Researcher: The target is an HPt domain-containing protein from Paracoccaceae: MGNPREAPVIDRERLQELRHEIGEEDFAEVVTMFLDEMRASLQDLRNTPAMAGQDALHGLRGSALNLGFTDFADACTKAEHRAAAGQPVDVVYLDWLFSESVSSVRTDLPATVA

The starting antibody Fv, numbered sequentially along each chain, is: VH: EVQLQESGPSLVKPSQTLSLTCSVTGDSVTNDLWSWIRKFPGNKLEYMGYISPEGFTYYHPSLKSRISITRDTSKNQHYLQLSSVTTEDTATYYCANINFDYWGEGTLVTVSA VL: DIVLTQSPATLSVTPGDSVSLSCRASQSVYDKLHWYQQKSHESPRLLIKYASTRESGIPSRFSGSGSGTDFTLSINSVETEDFGMYFCQQFEESPLTFGGGTKLEIK

Computed backbone of the complex, before any changes:
């Protein structure tokens, strides 16, 4: 048997901390901002040579940690190491893991967050 | 460059457990999301589930009570187990990576008494 | 679950014709949609990734377009090796789902 888990690791305590820090009124807007930045960075990576993608991966990691997307942040770190070694970055995997991370916390997010 | 190959029995009796192995060469299973897909008679494709590099799994809701996907990173293999099979589980079973640019050749599994 | 509806179910054409295959998603999948070809007795082959990016080694007569919910695979001047099944597949959210397929067959 391998090491199965049902969902990506999310630091839910961090997400609740963010909610508390920002307040309920602004939480949806701030989360949307992070998600939009991450989507834009993932889009940029699709056409970026591996070595030029390191800045985008750094930014993705930062945004991920703010939302508590721990597994996604770790994947960004591993992708950054691959890019530094001149190896291809698997953007489809990052896109998928991003979507799974959002899905994993959907009930924790305001309904207006896309 | 990645190559995938499914292996396992081609005939399974109803109520038994179907067990398949996907062997991967040319890449590490720890660096990709590995999926199992099946194609029924009539060309319907069903995504069965996956195991991620981090070790978490997803299973199609209709299979969740019967499916297990596991891996052995030292062997570059991942495994499908589907318990309590019926004739409706007769299909060609494929493994593939997340990009779906690498598919195994597929293995036909017939469930028959 | 995101349902992908492909149409038509069957396209009968003569080599040299140009065709378009449709895939419609029940909700937005943005551009997270792939197109596959599967010939008889073969594994599926990735043609188009992210709705519009042709996979390496795929002939230029294949192209993809669309985003959100409406997607099209176009084949300019169909060749005899193009006959077979075509599937779309979304990876925006789990479960990953496939369309029911379009069969491209000789007229």
């Amino acid at each position: 048997m391998g090491n199965p888990r049902e969902a990506p690791v999310i630091d839910r305590e961090r997400l609740q901390e963010l909610r508390h820090e920002i307040g309920e009124e602004d939480f949806a807007e701030v989360v949307t901002m992070f998600l939009d930045e991450m989507r834009a960075s993932l889009q940029d990576l699709r056409n970026t040579p591996a070595m030029a993608g390191q800045d985008a991966l750094h930014g993705l990691r930062g945004s991920a940690l703010n939302l508590g997307f721990t597994d996604f942040a770790d994947a960004c770190t591993k992708a950054e190491h691959r890019a530094a070694a001149g190896q291809p970055v698997d953007v489809v995997y990052l896109d998928w893991l991003f979507s799974e991370s959002v899905s994993s916390v959907r009930t924790d997010l305001p309904a207006t967050v896309a | 460059e990645v190559q995938l190959q499914e292996s396992g029995p081609s005939l399974v009796k109803p109520s038994q457990t179907l067990s398949l192995t996907c062997s991967v060469t040319g890449d590490s299973v720890t660096n990709d999301l590995w999926s199992w897909i099946r194609k029924f008679p009539g060309n319907k494709l069903e995504y069965m589930g996956y195991i991620s590099p981090e070790g978490f799994t997803y299973y199609h809701p209709s299979l969740k009570s019967r499916i297990s996907i596991t891996r052995d990173t030292s062997k570059n293999q991942h495994y499908l187990q589907l318990s309590s099979v019926t004739t409706e589980d007769t299909a060609t079973y494929y493994c593939a990576n997340i990009n779906f640019d690498y598919w195994g050749e597929g293995t036909l599994v017939t469930v028959s008494a | 679950d995101i349902v992908l509806t492909q149409s038509p179910a069957t396209l009968s054409v003569t080599p040299g014709d140009s065709v378009s295959l449709s895939c419609r998603a029940s909700q937005s999948v943005y551009d997270k949609l792939h197109w596959y070809q599967q010939k008889s007795h073969e594994s599926p082959r990735l043609l188009i990734k992210y709705a519009s990016t042709r996979e390496s080694g795929i002939p230029s007569r294949f192209s993809g377009s669309g985003s959100g919910t409406d997607f099209t695979l176009s084949i300019n001047s169909v060749e005899t090796e193009d006959f077979g099944m075509y599937f779309c597949q979304q990876f925006e959210e789990s479960p990953l789902t496939f369309g029911g397929g379009t069969k491209l067959e000789i007229k």

Modeller: Every structure and every effect on binding here is computed rather than measured.

Researcher: Would heavy L33→W/heavy G55→N/light L96→I bind better or worse than the starting design?

Modeller: Far worse, by prediction. Both leucines originally pack against target W96, heavy L33 also meets Y93, and heavy G55 makes a backbone hydrogen bond with target R5. Tryptophan may crowd that aromatic patch, but the mutant has no reliable pose to show it.

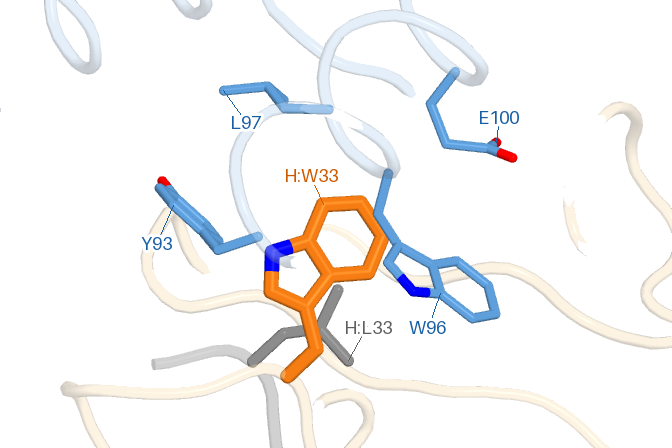
Heavy L33→W near target Y93 and W96, with the old side chain gray, the new one orange and target residues blue. The close-ups each come from a single predicted structure, whose polar contacts are dashed; a bond that most other predictions lack is treated as absent in the text.

Researcher: What does light K32→W/E93→K/S94→T do to binding?

Modeller: It severely impairs predicted binding. In the starting design, light K32 lies against target D95 and hydrogen-bonds to S99, while light S94 hydrogen-bonds to target E100. Tryptophan may suit that polar spot poorly, though the new contacts are uncertain.

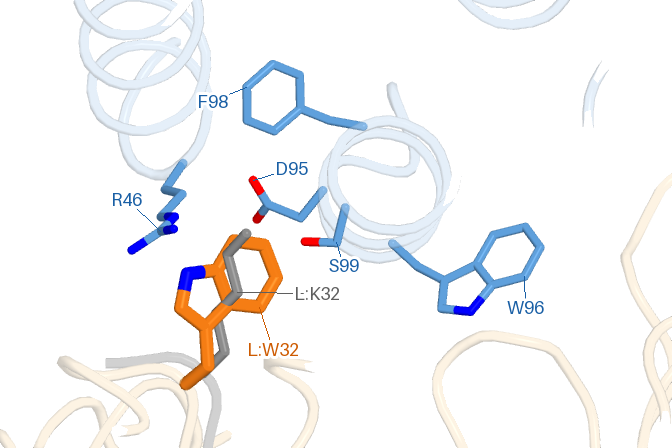
Light K32→W, laid onto the earlier pose, near target D95 and S99.

Researcher: True or false: heavy P53→G/G55→E/F56→M would boost affinity.

Modeller: False; predicted affinity stays about level. Heavy 53 loses its packing on target Y93, and heavy 55 its backbone bond to R5. Methionine keeps the phenylalanine's contacts with target R5, P8 and L97, suggesting that a flexible hydrophobic chain can replace the ring.

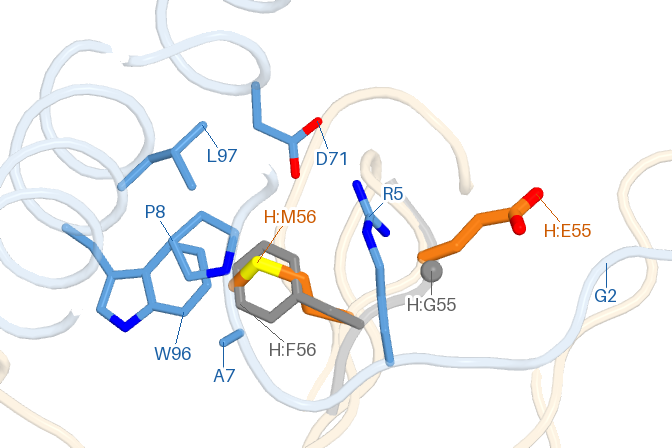
Heavy F56→M/G55→E near target R5, P8 and L97.

Researcher: Is heavy E54→D/light D31→G/light L96→K a weaker or stronger partner?

Modeller: Weaker, the prediction says. The mutations shorten heavy E54, which hydrogen-bonds to target Y93, remove light D31's salt bridge with target R46, and put a charge where leucine meets target W96. Any could matter, and the mutant's pose is unresolved.

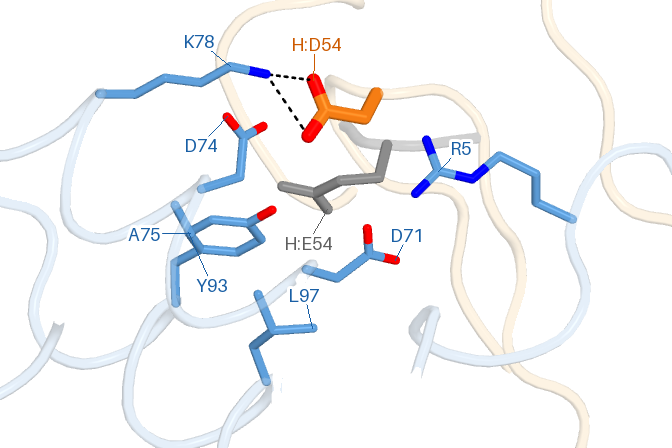
Heavy E54→D near target R5, K78 and Y93.

Researcher: Does binding drop with heavy F56→Y alone?

Modeller: No, it is expected to hold steady. Tyrosine covers target R5, A7, P8 and L97 as phenylalanine does, losing only E6. The hydroxyl seems to add nothing.

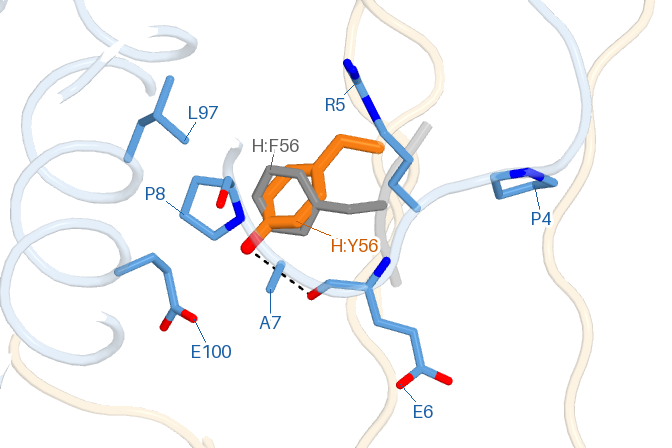
Heavy F56→Y near target R5, A7, P8 and L97.

Researcher: Is binding lost with heavy L33→I/light Y50→D/light L96→R?

Modeller: Yes, computed binding declines. Light Y50 normally rests on target R46, V92 and D95, hydrogen-bonding to the last. Aspartate could be repelled by D95, and both leucines beside target W96 change too. With no dependable pose, the cause stays open.

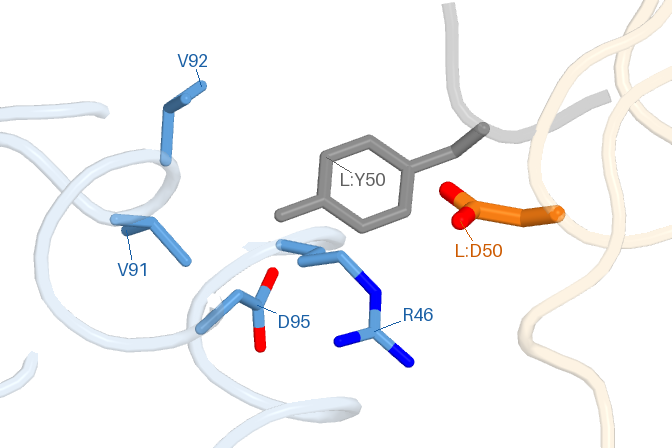
Light Y50→D near target R46, V92 and D95.

Researcher: Would heavy D32→S/heavy T57→I/light F91→L bind better or worse?

Modeller: Better, in the prediction, so this becomes the best design so far. Serine removes a negative charge near target D90, plausibly easing repulsion, and heavy N99 gains a hydrogen bond to D90. Isoleucine keeps the backbone bond to target R5 and packs on E6 as well as P4. Light L91 only grazes target V92, where phenylalanine packed. The three share the credit.

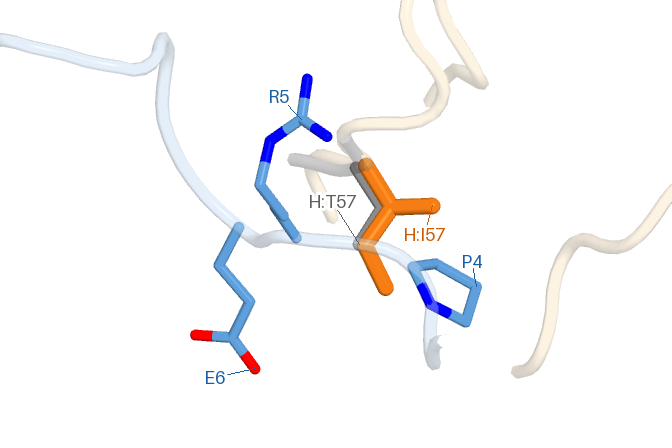
Heavy T57→I near target P4, R5 and E6.

Researcher: What does heavy P53→L/E54→R/I57→R do to that design?

Modeller: It sharply impairs modelled binding. These positions contact target Y93 and the loop around R5. Two arginines could be repelled by target R5 and K78, but no trustworthy pose supports that inference.

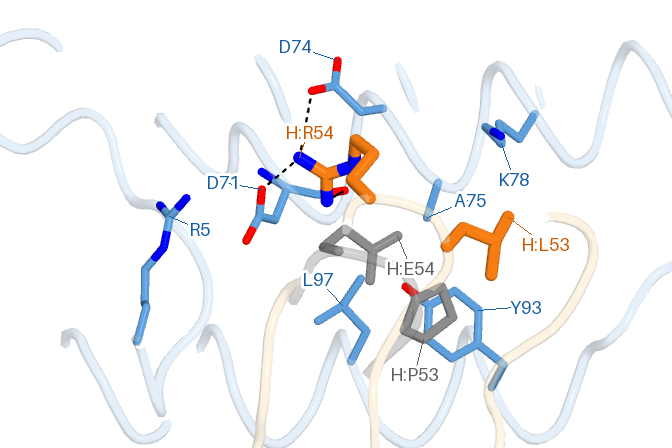
Heavy E54→R/P53→L near target R5, K78 and Y93.

Researcher: True or false: heavy S52→P/light D31→L/light E93→L would raise affinity.

Modeller: False; predicted affinity goes down. Light 31 trades its salt bridge with target R46 for a glancing contact with Q43. Heavy E54 also loses its hydrogen bonds to target R5 and Y93, perhaps because the proline reshapes its loop.

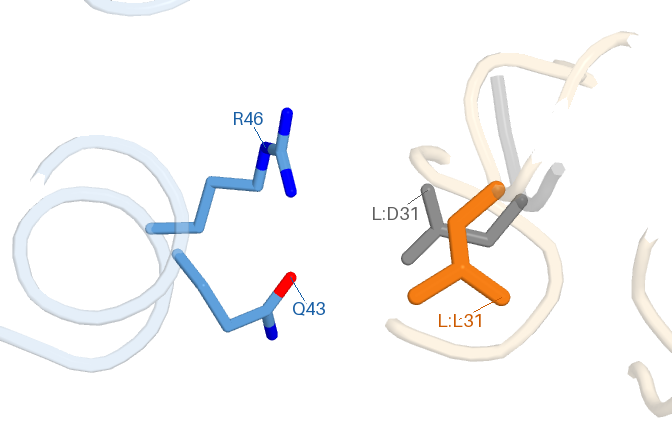
Light D31→L near target Q43 and R46.

Researcher: Is heavy E54→G/heavy I98→Q/light E93→Q weaker or stronger?

Modeller: Much weaker, as modelled. Glycine removes a side chain that hydrogen-bonds to target Y93, and polar glutamine replaces an isoleucine nestled against target V92, Y93 and W96. Both could be costly, though the mutant cannot be placed with confidence.

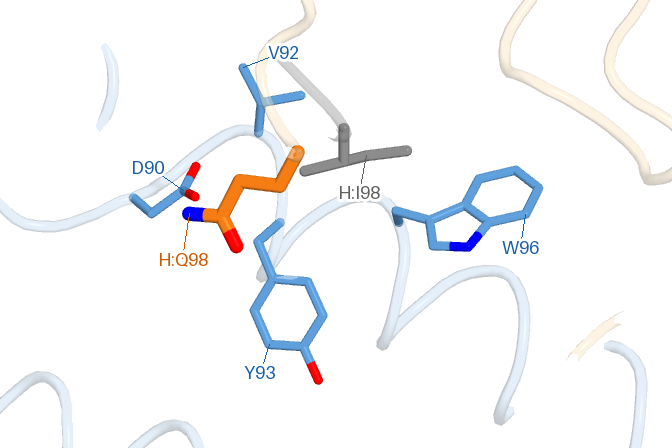
Heavy I98→Q, laid onto the earlier pose, near target V92, Y93 and W96.

Researcher: Does binding drop with heavy P53→Y/light Y50→H/light E93→R?

Modeller: Yes, the predicted drop is large. Tyrosine may be too bulky where proline meets target Y93, and histidine may not reproduce light Y50's packing and hydrogen bond to target D95. Again there is no firm pose to check.

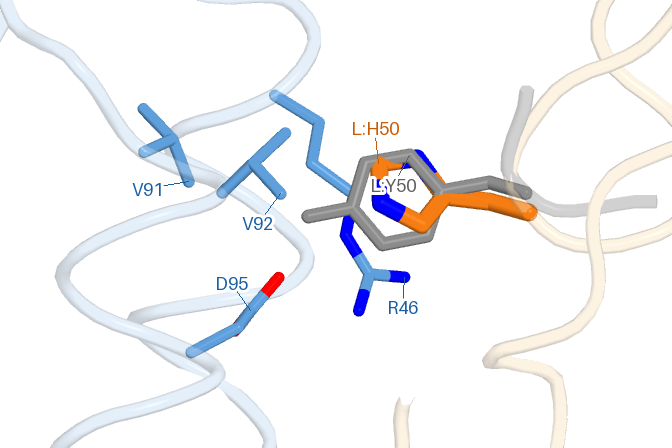
Light Y50→H near target R46, V92 and D95.

Researcher: Is binding lost with heavy F100→L/light Y30→D/light S94→H?

Modeller: No, a large gain is predicted, making this the best design so far. Heavy L100 packs on target P88 and D90, whereas phenylalanine had no lasting contact. Light 94 swaps a hydrogen bond to target E100 for both packing and a hydrogen bond with W96. Light 30 has no stable contact either way. Heavy S32 and S52 also gain hydrogen bonds to target R82 and Y93, respectively, while some other contacts fade. No mutation can be singled out.

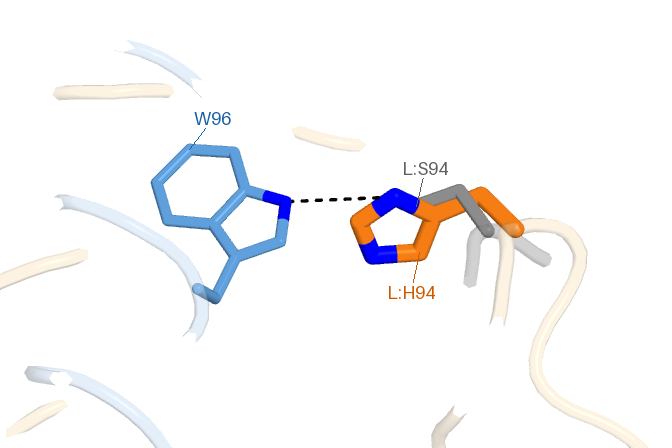
Light S94→H beside target W96, with the old binder laid onto the new pose.

Researcher: Would heavy Y50→N bind better or worse than that?

Modeller: Neither; the prediction is about the same. By now this tyrosine only brushes target W96, so there is probably little to lose when asparagine lets go. Hydrogen bonds to target R82 and D90 also disappear without evident cost.

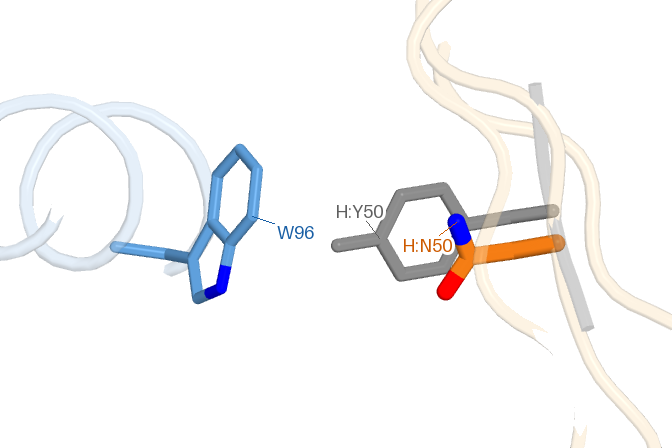
Heavy Y50→N near target W96.

Researcher: What does heavy S52→M/heavy F56→Y/light D31→S do?

Modeller: It leaves computed binding about unchanged. Methionine gives up a hydrogen bond to target Y93 but packs across Y93, W96 and L97. Heavy 56 covers less of the target, and the salt bridges to target R46 and K78 go. The gains may offset the losses.

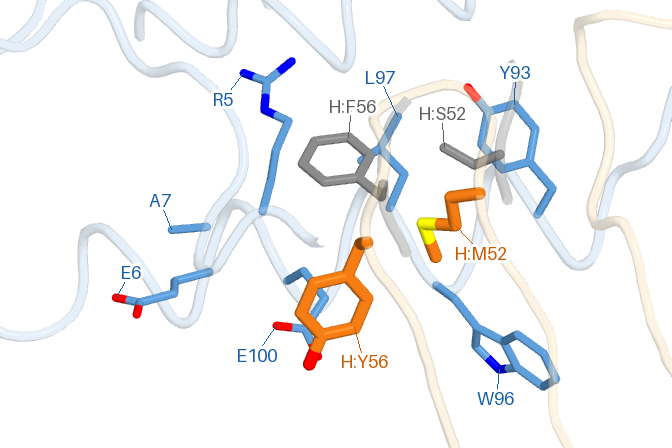
Heavy F56→Y/S52→M near target R5, Y93, W96 and L97.

Researcher: True or false: heavy S32→N would boost affinity.

Modeller: True, predicted affinity goes up, and the mutation is kept. Its own contacts don't explain why, since a hydrogen bond to target R82 becomes a faint touch. The benefit may be indirect: heavy N31 now packs on R82, and heavy L33 and Y50 on target W96, although heavy F56 leaves W96.

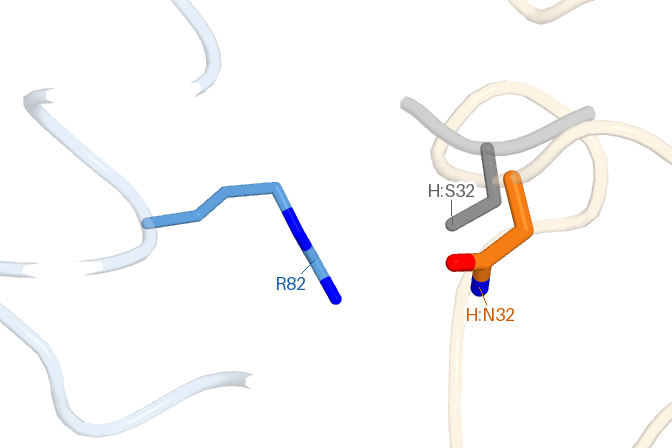
Heavy S32→N near target R82.

Researcher: Which design is best overall?

Modeller: That one, predicted to bind far better than the start, with a confidently modelled interface. It carries heavy D32→N/T57→I/F100→L and light Y30→D/F91→L/S94→H: VH: EVQLQESGPSLVKPSQTLSLTCSVTGDSVTNNLWSWIRKFPGNKLEYMGYISPEGFIYYHPSLKSRISITRDTSKNQHYLQLSSVTTEDTATYYCANINLDYWGEGTLVTVSA VL: DIVLTQSPATLSVTPGDSVSLSCRASQSVDDKLHWYQQKSHESPRLLIKYASTRESGIPSRFSGSGSGTDFTLSINSVETEDFGMYFCQQLEEHPLTFGGGTKLEIK

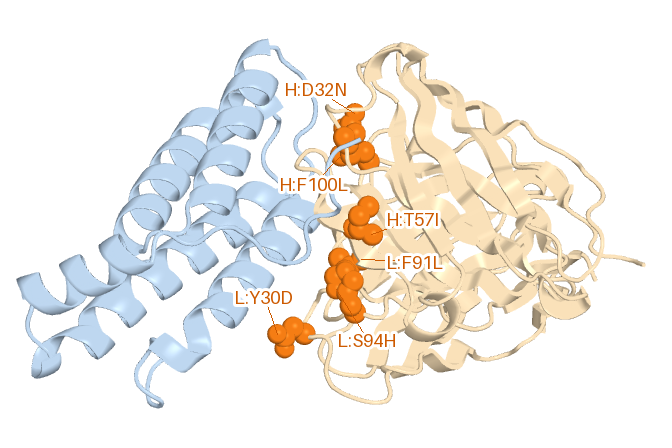
The final complex, with the target pale blue, the binder pale orange and side chains that differ from the start as orange spheres.

Researcher: What does this target want from a binder?

Modeller: The predictions favor hydrophobic and aromatic packing around target V92, Y93 and W96, supplied by heavy L33 and light Y50, L91, H94 and L96. Heavy F56 and I57 cover the target's N-terminal loop, with methionine or tyrosine tolerated at 56.

Near target D90 they favor uncharged side chains: asparagines at heavy 32, 97 and 99, and leucine at heavy 100. Acidic heavy D27, heavy E54 and light D31 pair with target R82, K78 and R46, respectively, though the last two bridges can be traded for other contacts.

They discourage bulk at heavy 53, positive charge at light 96, and replacing heavy L33, heavy E54 or light Y50. Those warnings are tentative, because each comes from mutants with several mutations at once.